The starting design is a 63-residue minibinder set against GldH, a gliding motility lipoprotein from Pedobacter.

Starting design: VLEYDLYNRDGRYKIDEAVPYYDENGNVKLAYFYYDGEYELPVYFHYDEDGDLEFIAIYEKED

Target: MNKIYCLLFFIVSAGFSACNLNTVADNTQSVSENNWMYNNPAKVQFEIADTLKTYAVKFNLRHTVDYRYSNLFVLMTVNGKDVNKKIRYELKLATQTGEWLGKGSGDIYFKEFTLLKDFPFKHKGPYTITIEQNMRDNPLVGISDVGVQVVKN

Modelled complex:
Amino acid sequence: MNKIYCLLFFIVSAGFSACNLNTVADNTQSVSENNWMYNNPAKVQFEIADTLKTYAVKFNLRHTVDYRYSNLFVLMTVNGKDVNKKIRYELKLATQTGEWLGKGSGDIYFKEFTLLKDFPFKHKGPYTITIEQNMRDNPLVGISDVGVQVVKN
Amino acid sequence: VLEYDLYNRDGRYKIDEAVPYYDENGNVKLAYFYYDGEYELPVYFHYDEDGDLEFIAIYEKED
């Protein structure tokens, strides 16, 4: 339960509002011991009810300063009734000079990637999206949280 | 200090040729990568609001 003054403010604020109305799925998971394994992808399962809209698919990443690469390969799958897509992404996490591109707080950096901006789902029904690390290291050290968000446009 | 890894888990593509297409600002928006003499990969380039490359997307061919 939130504190009383936070409750008064956030009862009035949009805690129940537009983000919840347009967010179809949002699942962020902690990565055990900051060791991201091939067999532990970020995952959402969700229902599409409106096929006249497009959707954004966002990957949310928190990494520690111990992450040793300036880039990150991930493999995204989108599965549903008439869709089975596999898309490989190379994500930029740092500049050539080693500056982290995400928003830092202490030893953790956050970055959001809109991997699909205006994606049309052709059919109503259930879908699954997974995002797995696609590096040669397993475990991949220095990843603290991974998440997938699906948002109606 | 940071490493850049050229190789994903499945290796790397041995690109024989790349055919770029540009947006209105002169940045590569799409390229077709040809490899191993017979494969075609559409590759999309995504830029942030400052015009810096943020990520690339490599679409596997559907069968």
């Amino acid at each position: 339960m939130n504190k009383i003054y936070c409750l008064l403010f956030f009862i009035v604020s949009a805690g129940f509002s537009a983000c919840n109305l347009n967010t179809v799925a949002d699942n962020t998971q902690s990565v055990s011991e900051n060791n991201w394994m091939y067999n532990n992808p970020a995952k959402v399962q969700f229902e599409i009810a409106d096929t006249l809209k497009t959707y954004a698919v966002k990957f949310n990443l928190r990494h520690t300063v111990d992450y040793r690469y300036s880039n990150l390969f991930v493999l995204m799958t989108v599965n549903g009734k008439d869709v089975n897509k596999k898309i490989r992404y190379e994500l930029k996490l740092a500049t050539q000079t080693g500056e982290w591109l995400g928003k830092g707080s202490g030893d953790i950096y956050f970055k959001e990637f809109t991997l699909l901006k205006d994606f049309p789902f052709k059919h109503k029904g259930p879908y699954t999206i997974t995002i797995e690390q696609n590096m040669r290291d397993n475990p991949l050290v220095g990843i603290s949280d991974v998440g997938v968000q699906v948002v109606k446009n | 200090v940071l490493e850049y890894d050229l190789y994903n888990r499945d290796g790397r593509y041995k690109i024989d040729e790349a055919v770029p297409y540009y947006d209105e600002n002169g940045n590569v928006k799409l390229a077709y990568f040809y490899y191993d003499g017979e494969y075609e990969l559409p590759v999309y380039f995504h830029y942030d609001e400052d015009g810096d490359l943020e990520f690339i997307a490599i679409y596997e061919k559907e069968d």

The binder sits on the target in two ways. Its fourth strand, Glu54 to Glu60, pairs through backbone hydrogen bonds with the target strand carrying Arg88, Glu90 and Lys92. Its N-terminal loop, Leu2 to Tyr13, lies across target residues including Arg68 to Asn71 and Asn134 to Arg136.

All structures and changes in binding described here come from calculation, not experiment. Each candidate is compared with the baseline, the best design up to that point.

## Candidate 1

What does p.Ile56Lys do in the binder's fourth strand?

Result: Predicted affinity is essentially unchanged. Lys56 keeps isoleucine's backbone pairing and contact with target Glu90 and adds a salt bridge to it. The charges match, but the baseline stays.

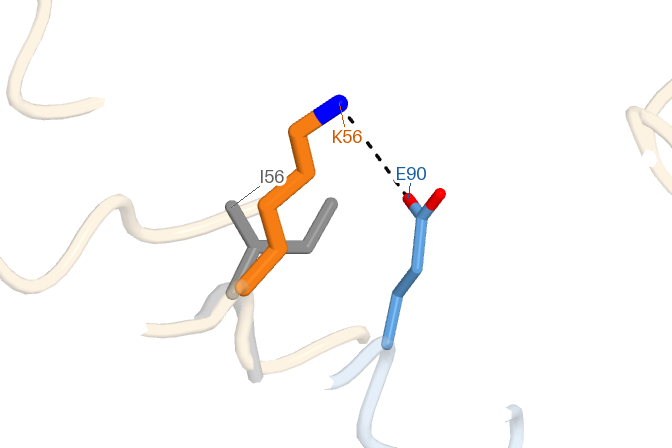
Mutation p.Ile56Lys beside target Glu90, with the old side chain gray, the new one orange and target residues blue. Throughout, dashed lines are the polar contacts of just the one model drawn; only those that persist from model to model count as bonds in the text.

## Candidate 2

How do two loop mutations, p.Leu6Glu and p.Leu53Phe, fare together?

Result: The calculation shows no real preference. Binder position 6 only grazes target Phe73 with either side chain. Phe53 rests against target Lys92, which leucine hardly reaches, but the extra contact brings no net gain.

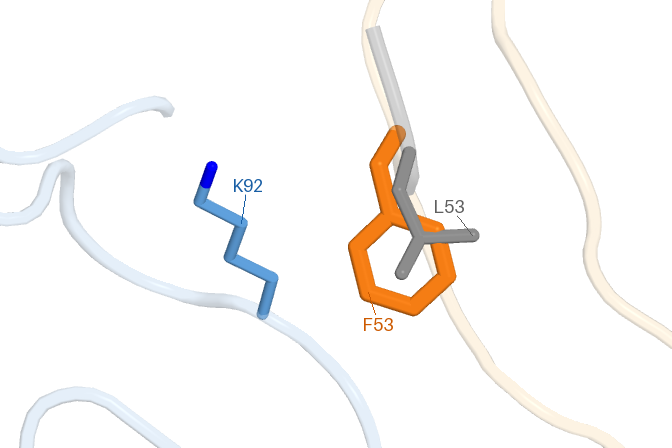
Mutation p.Leu53Phe with target Lys92.

## Candidate 3

What follows from lengthening an N-terminal loop acid with p.Asp5Glu?

Result: Predicted binding stays about level. Glu5 still touches target Tyr69 and Met135 and hydrogen-bonds to Asn71 through its backbone. Aspartate's salt bridge to target Arg136 disappears, at no evident cost.

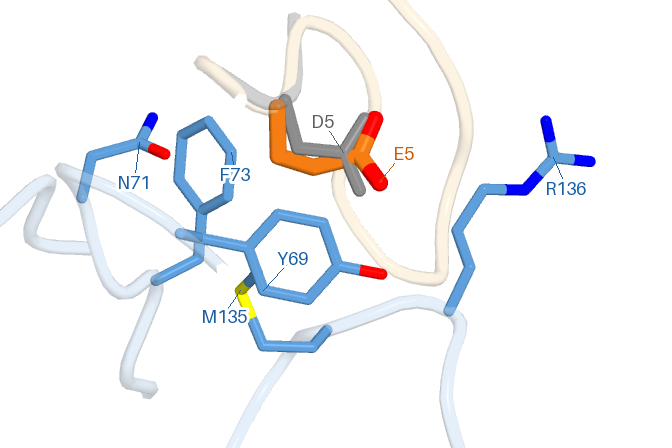
Mutation p.Asp5Glu with target Tyr69, Asn71, Phe73, Met135 and Arg136.

## Candidate 4

What happens when that loop takes p.Glu3Leu and p.Leu6Glu?

Result: Little change in affinity is expected. Leu3 gives up the salt bridge to target Arg68 but retains contact with Tyr69 and backbone bonds to Arg68 and Ser70, suggesting that the backbone matters more here than the charge. Binder Glu6 stays marginal, and binder Asp5 loses touch with target Met135.

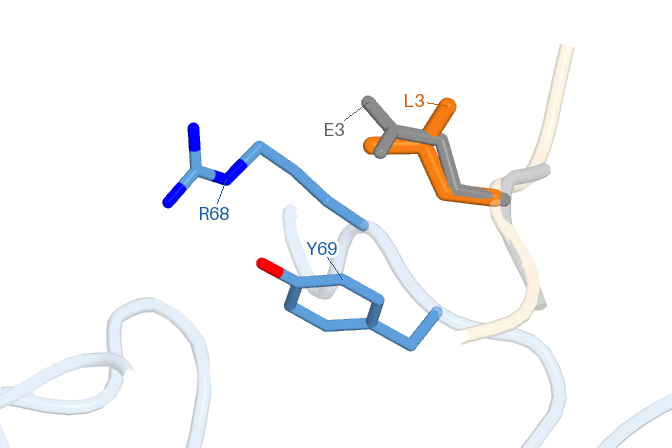
Mutation p.Glu3Leu with target Arg68 and Tyr69.

## Candidate 5

What comes of combining p.Asp5Glu in the loop with p.Ile56Lys in the strand?

Result: The pair is predicted to improve binding and becomes the baseline. Glu5 now holds all of aspartate's contacts, including the salt bridge to target Arg136, and also reaches target Phe73. Lys56 again bridges to target Glu90. Neither mutation helps alone, so the gain belongs to the combination, perhaps because both charge pairs form at once.

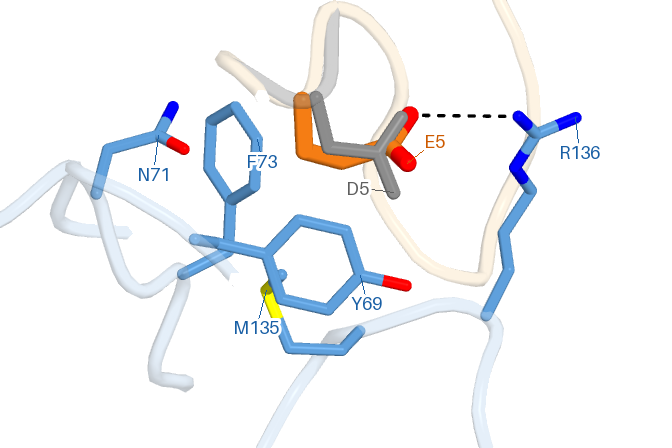
Mutation p.Asp5Glu with target Tyr69, Asn71, Phe73, Met135 and Arg136.

## Candidate 6

How does the fourth strand respond to p.Glu54Tyr and p.Ile58Val?

Result: Predicted affinity falls sharply, and the binder cannot be placed reliably. In the baseline, Glu54 pairs with the backbone of target Lys92, forms a salt bridge with Lys111 and touches Phe113, while Ile58 pairs with and leans on target Arg88. Losing the charge or shrinking position 58 could be responsible; the two are not separated.

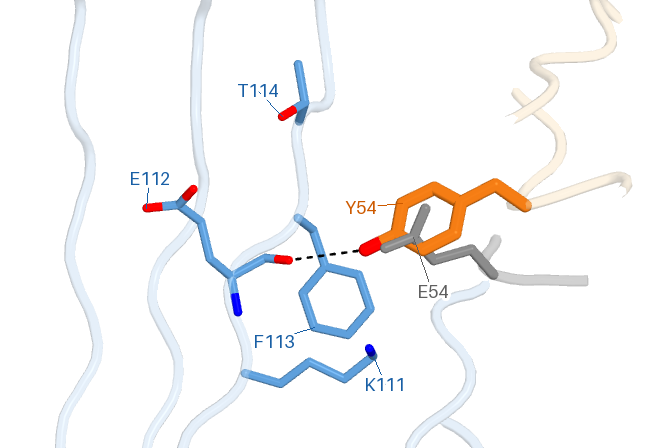
Mutation p.Glu54Tyr with target Lys111, Glu112, Phe113 and Thr114.

## Candidate 7

What is the effect of two rings in the loop, p.Glu5His and p.Leu6Phe?

Result: Binding is predicted to be weaker. His5 touches target Arg136 without a salt bridge and loses Phe73, which binder Phe6 merely brushes. A new backbone bond from binder Asn8 to target Arg136 does not compensate. The lost acid may contribute, though neither mutation is tested alone.

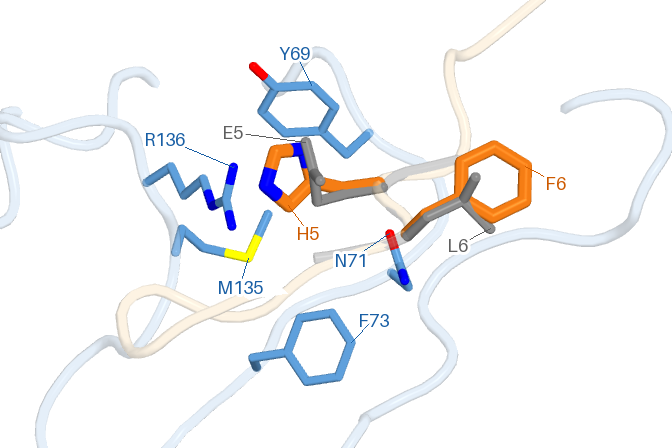
Mutations p.Glu5His and p.Leu6Phe with target Tyr69, Asn71, Phe73, Met135 and Arg136.

## Candidate 8

What about p.Tyr4Phe in the loop with p.Ala57Tyr in the strand?

Result: Predicted affinity holds roughly steady, leaving the baseline in place. Phe4 lacks the hydroxyl for hydrogen bonding to target Glu90 and no longer rests on it or on Asn71. Tyr57 adds target Ile87 to alanine's contact with Tyr89, and binder Glu60 and Lys61 pair with the backbone of target Lys86. These gains may offset the losses, which include a few contacts elsewhere.

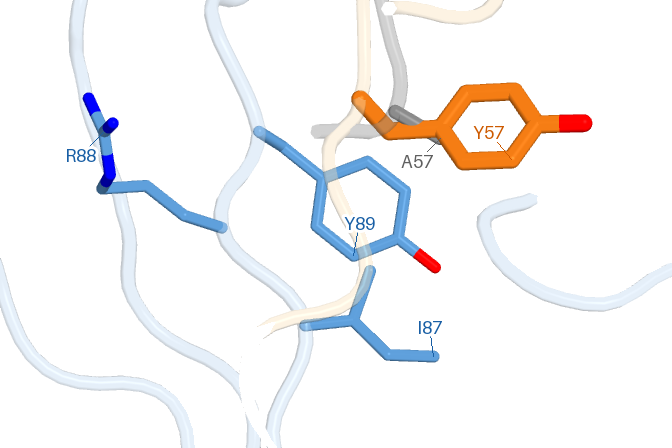
Mutation p.Ala57Tyr with target Ile87, Arg88 and Tyr89.

## Candidate 9

How does p.Phe55Lys affect the fourth strand?

Result: It is strongly disfavored by the calculation, which finds no dependable arrangement for the complex. Phe55 nestles among target Tyr89, Leu91, Phe113, Thr114 and Leu115. A charged, flexible lysine is probably a poor replacement for a ring on this largely hydrophobic patch.

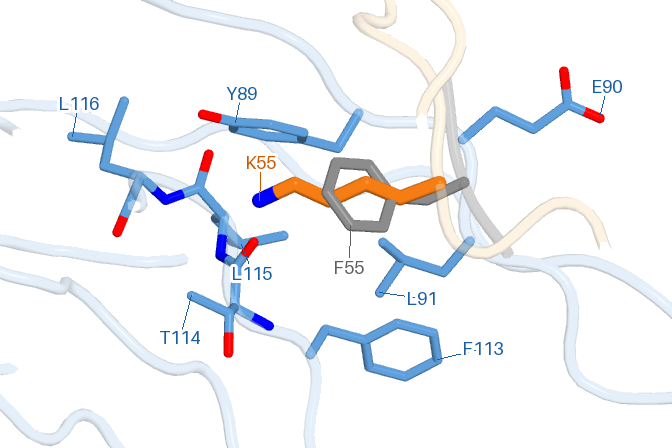
Mutation p.Phe55Lys, overlaid on the earlier design's pose, with target Tyr89, Glu90, Leu91 and Phe113 to Leu116.

## Candidate 10

What does p.Pro42Ala do in the binder's third strand?

Result: It is expected to enhance affinity and is carried into the baseline. Neither residue touches the target consistently, so contacts do not explain this. Alanine supplies the backbone NH that proline lacks and may suit the binder's own sheet better.

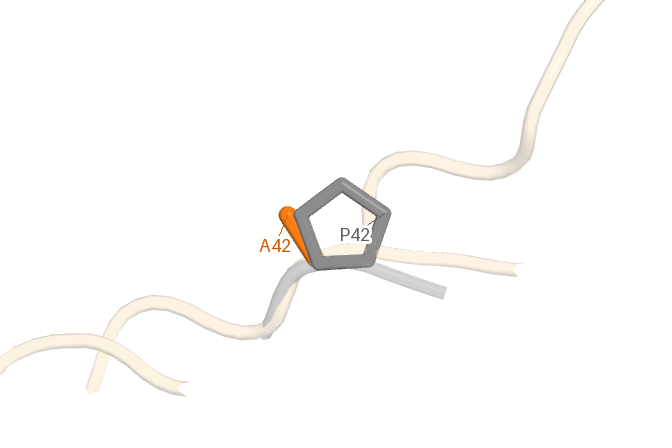
Mutation p.Pro42Ala, with no target residue near enough to draw.

## Candidate 11

What comes of enlarging a loop aromatic with p.Tyr7Trp?

Result: Predicted affinity falls. Trp7 keeps tyrosine's contact with target Arg136 and adds Phe73. However, binder Leu2 loses target Arg68 and Tyr69, and binder Tyr13 loses its hydrogen bond to target Arg88. The bulkier ring may unsettle the rest of the loop.

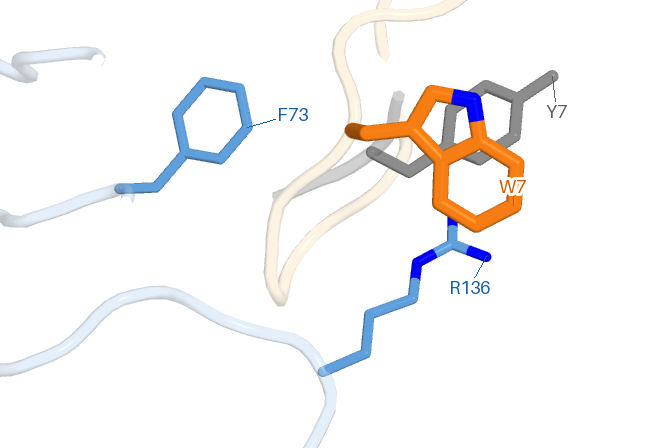
Mutation p.Tyr7Trp with target Phe73 and Arg136.

## Candidate 12

How does the loop fare with p.Glu5His and p.Arg9Val?

Result: The pair is predicted to impair binding. Arg9 forms a salt bridge with target Glu132, touches Tyr38 and Asn134, and bonds to the Asn134 backbone; Val9 only skims target Glu90, and His5 holds no lasting contact. The binder moves, pulling its Leu2 off target Arg68 to Ser70 and bringing its Arg12 near the like-charged target Arg88.

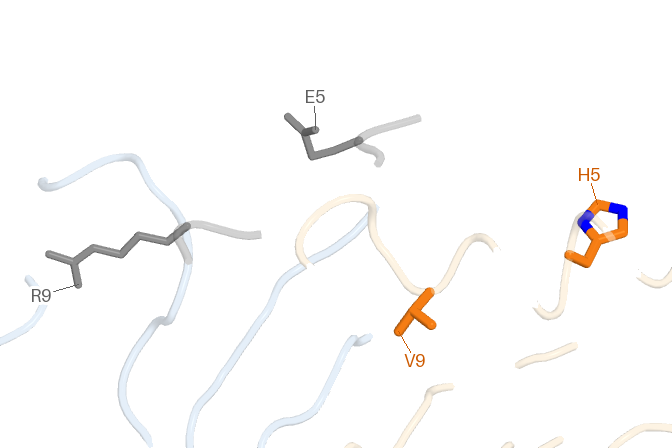
Mutations p.Arg9Val and p.Glu5His, with the old binder overlaid on the new pose and no target residue near enough to draw.

## Candidate 13

What happens with p.Tyr4Met in the loop?

Result: This is expected to reduce affinity. Met4 keeps none of tyrosine's contacts with target Asn71 and Glu90, including the hydrogen bond to Glu90. Phe4 loses them too in candidate 8 without a net penalty, so either the ring itself matters or Tyr57 compensates there.

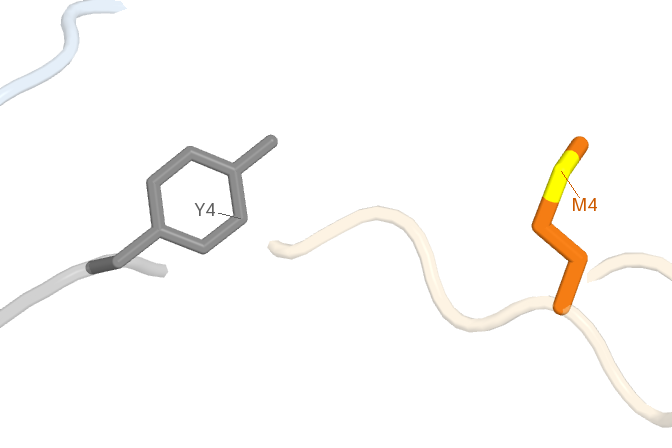
Mutation p.Tyr4Met, with the old binder overlaid on the new pose and no target residue near enough to draw.

## Candidate 14

What is the outcome of p.Arg9Tyr in the loop plus p.Tyr59His in the strand?

Result: Predicted binding weakens. His59 touches target Ile87 as tyrosine does, but Tyr9 trades arginine's contacts for one with target Glu90. The binder repositions, again detaching its Leu2 from target Arg68 to Ser70 and placing its Arg12 near target Arg88.

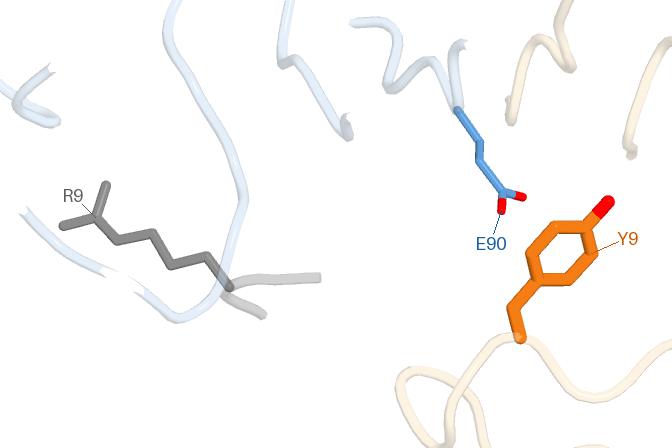
Mutation p.Arg9Tyr with target Glu90, the old binder overlaid on the new pose.

## Candidate 15

And what does p.Arg9Tyr do by itself?

Result: The calculation disfavors it. Tyr9 settles against target Phe73 instead of arginine's partners, with the same consequences for binder Leu2 and Arg12. This mutation alone is enough to displace the binder, suggesting that arginine's reach and charge toward target Glu132 anchor the loop.

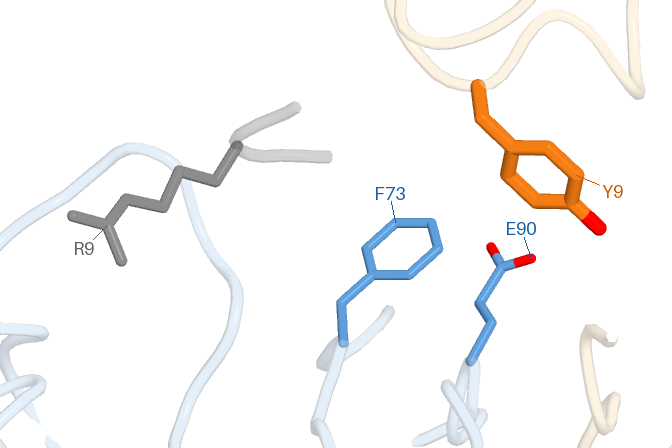
Mutation p.Arg9Tyr with target Phe73 and Glu90, the old binder overlaid on the new pose.

## Candidate 16

What follows from p.Leu2Ser near the N-terminus?

Result: Predicted affinity drops. Leu2 lies against target Arg68, Tyr69, Ser70, Gly98 and Trp100, whereas Ser2 keeps hold of none. Binder Glu3 also loses its backbone bonds to target Arg68 and Ser70, so leucine's nonpolar bulk probably pins this end down.

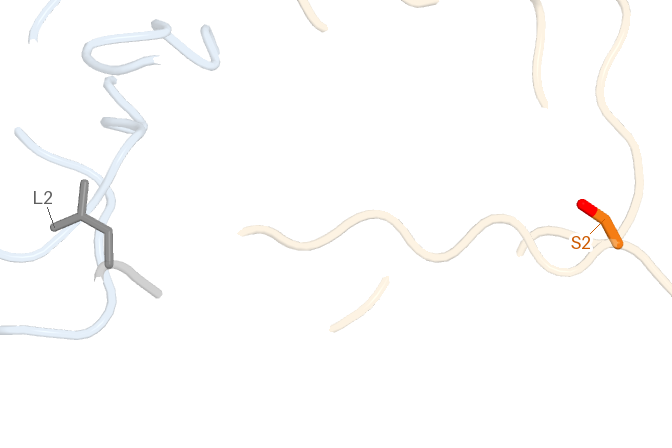
Mutation p.Leu2Ser, with the old binder overlaid on the new pose and no target residue near enough to draw.

## Candidate 17

How do p.Leu2Asn and p.Glu3Asn affect the same stretch?

Result: They are predicted to impair binding. Both asparagines lose their predecessors' contacts, including those with target Arg68 to Ser70, and binder Tyr4 lets go of target Asn71 and Glu90. This fits a need for a hydrophobic residue at position 2, though Asn3 may contribute.

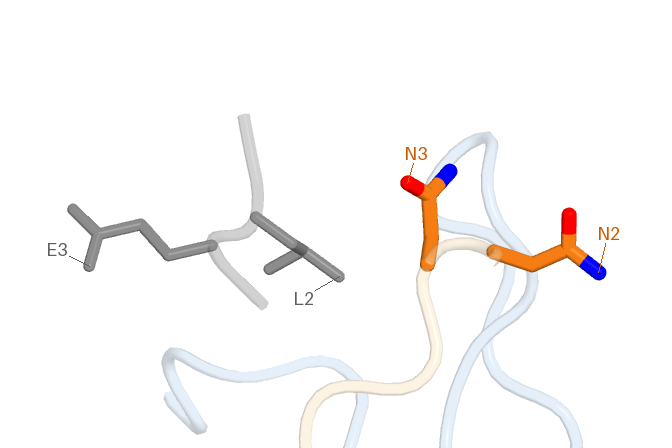
Mutations p.Leu2Asn and p.Glu3Asn, with the old binder overlaid on the new pose and no target residue near enough to draw.

## The overall best design

Candidate 10 is the best, carrying p.Asp5Glu, p.Pro42Ala and p.Ile56Lys. Its interface is confidently modelled, and its predicted binding is much stronger than that of the starting design.

Final design: VLEYELYNRDGRYKIDEAVPYYDENGNVKLAYFYYDGEYELAVYFHYDEDGDLEFKAIYEKED

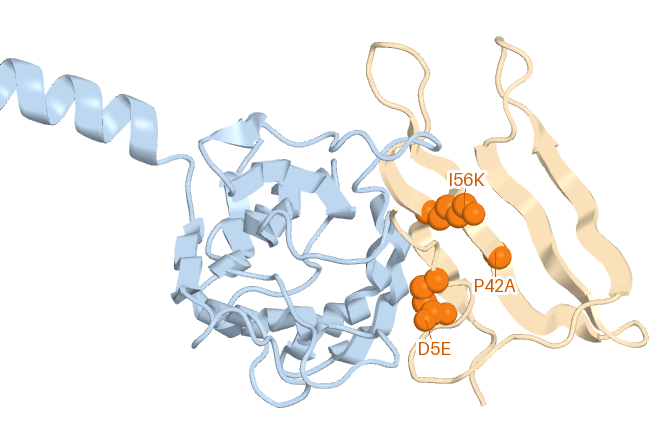
The final complex, with the target pale blue, the binder pale orange and side chains that differ from the start as orange spheres.

## What GldH wants from a binder

The predictions favor a strand paired along target Arg88 to Lys92, with Phe55 on the hydrophobic patch around target Tyr89, Leu91 and Phe113. Binder Glu54 and Ile58 are worth keeping, although they are only tested together. In the loop, they favor hydrophobic Leu2 by target Trp100, aromatic Tyr4 by target Glu90 and positively charged Arg9 by target Glu132.

Glu5 and Lys56, facing target Arg136 and Glu90, are favored as a pair, and alanine is preferred to proline in the third strand. Binder positions 3, 6 and 53 appear more tolerant.

The calculations argue against lysine at binder position 55, small polar residues at 2, methionine at 4, tryptophan at 7 and replacing Arg9 with an uncharged side chain. An added contact is no guarantee of a predicted gain, particularly when the loop loses its hold elsewhere.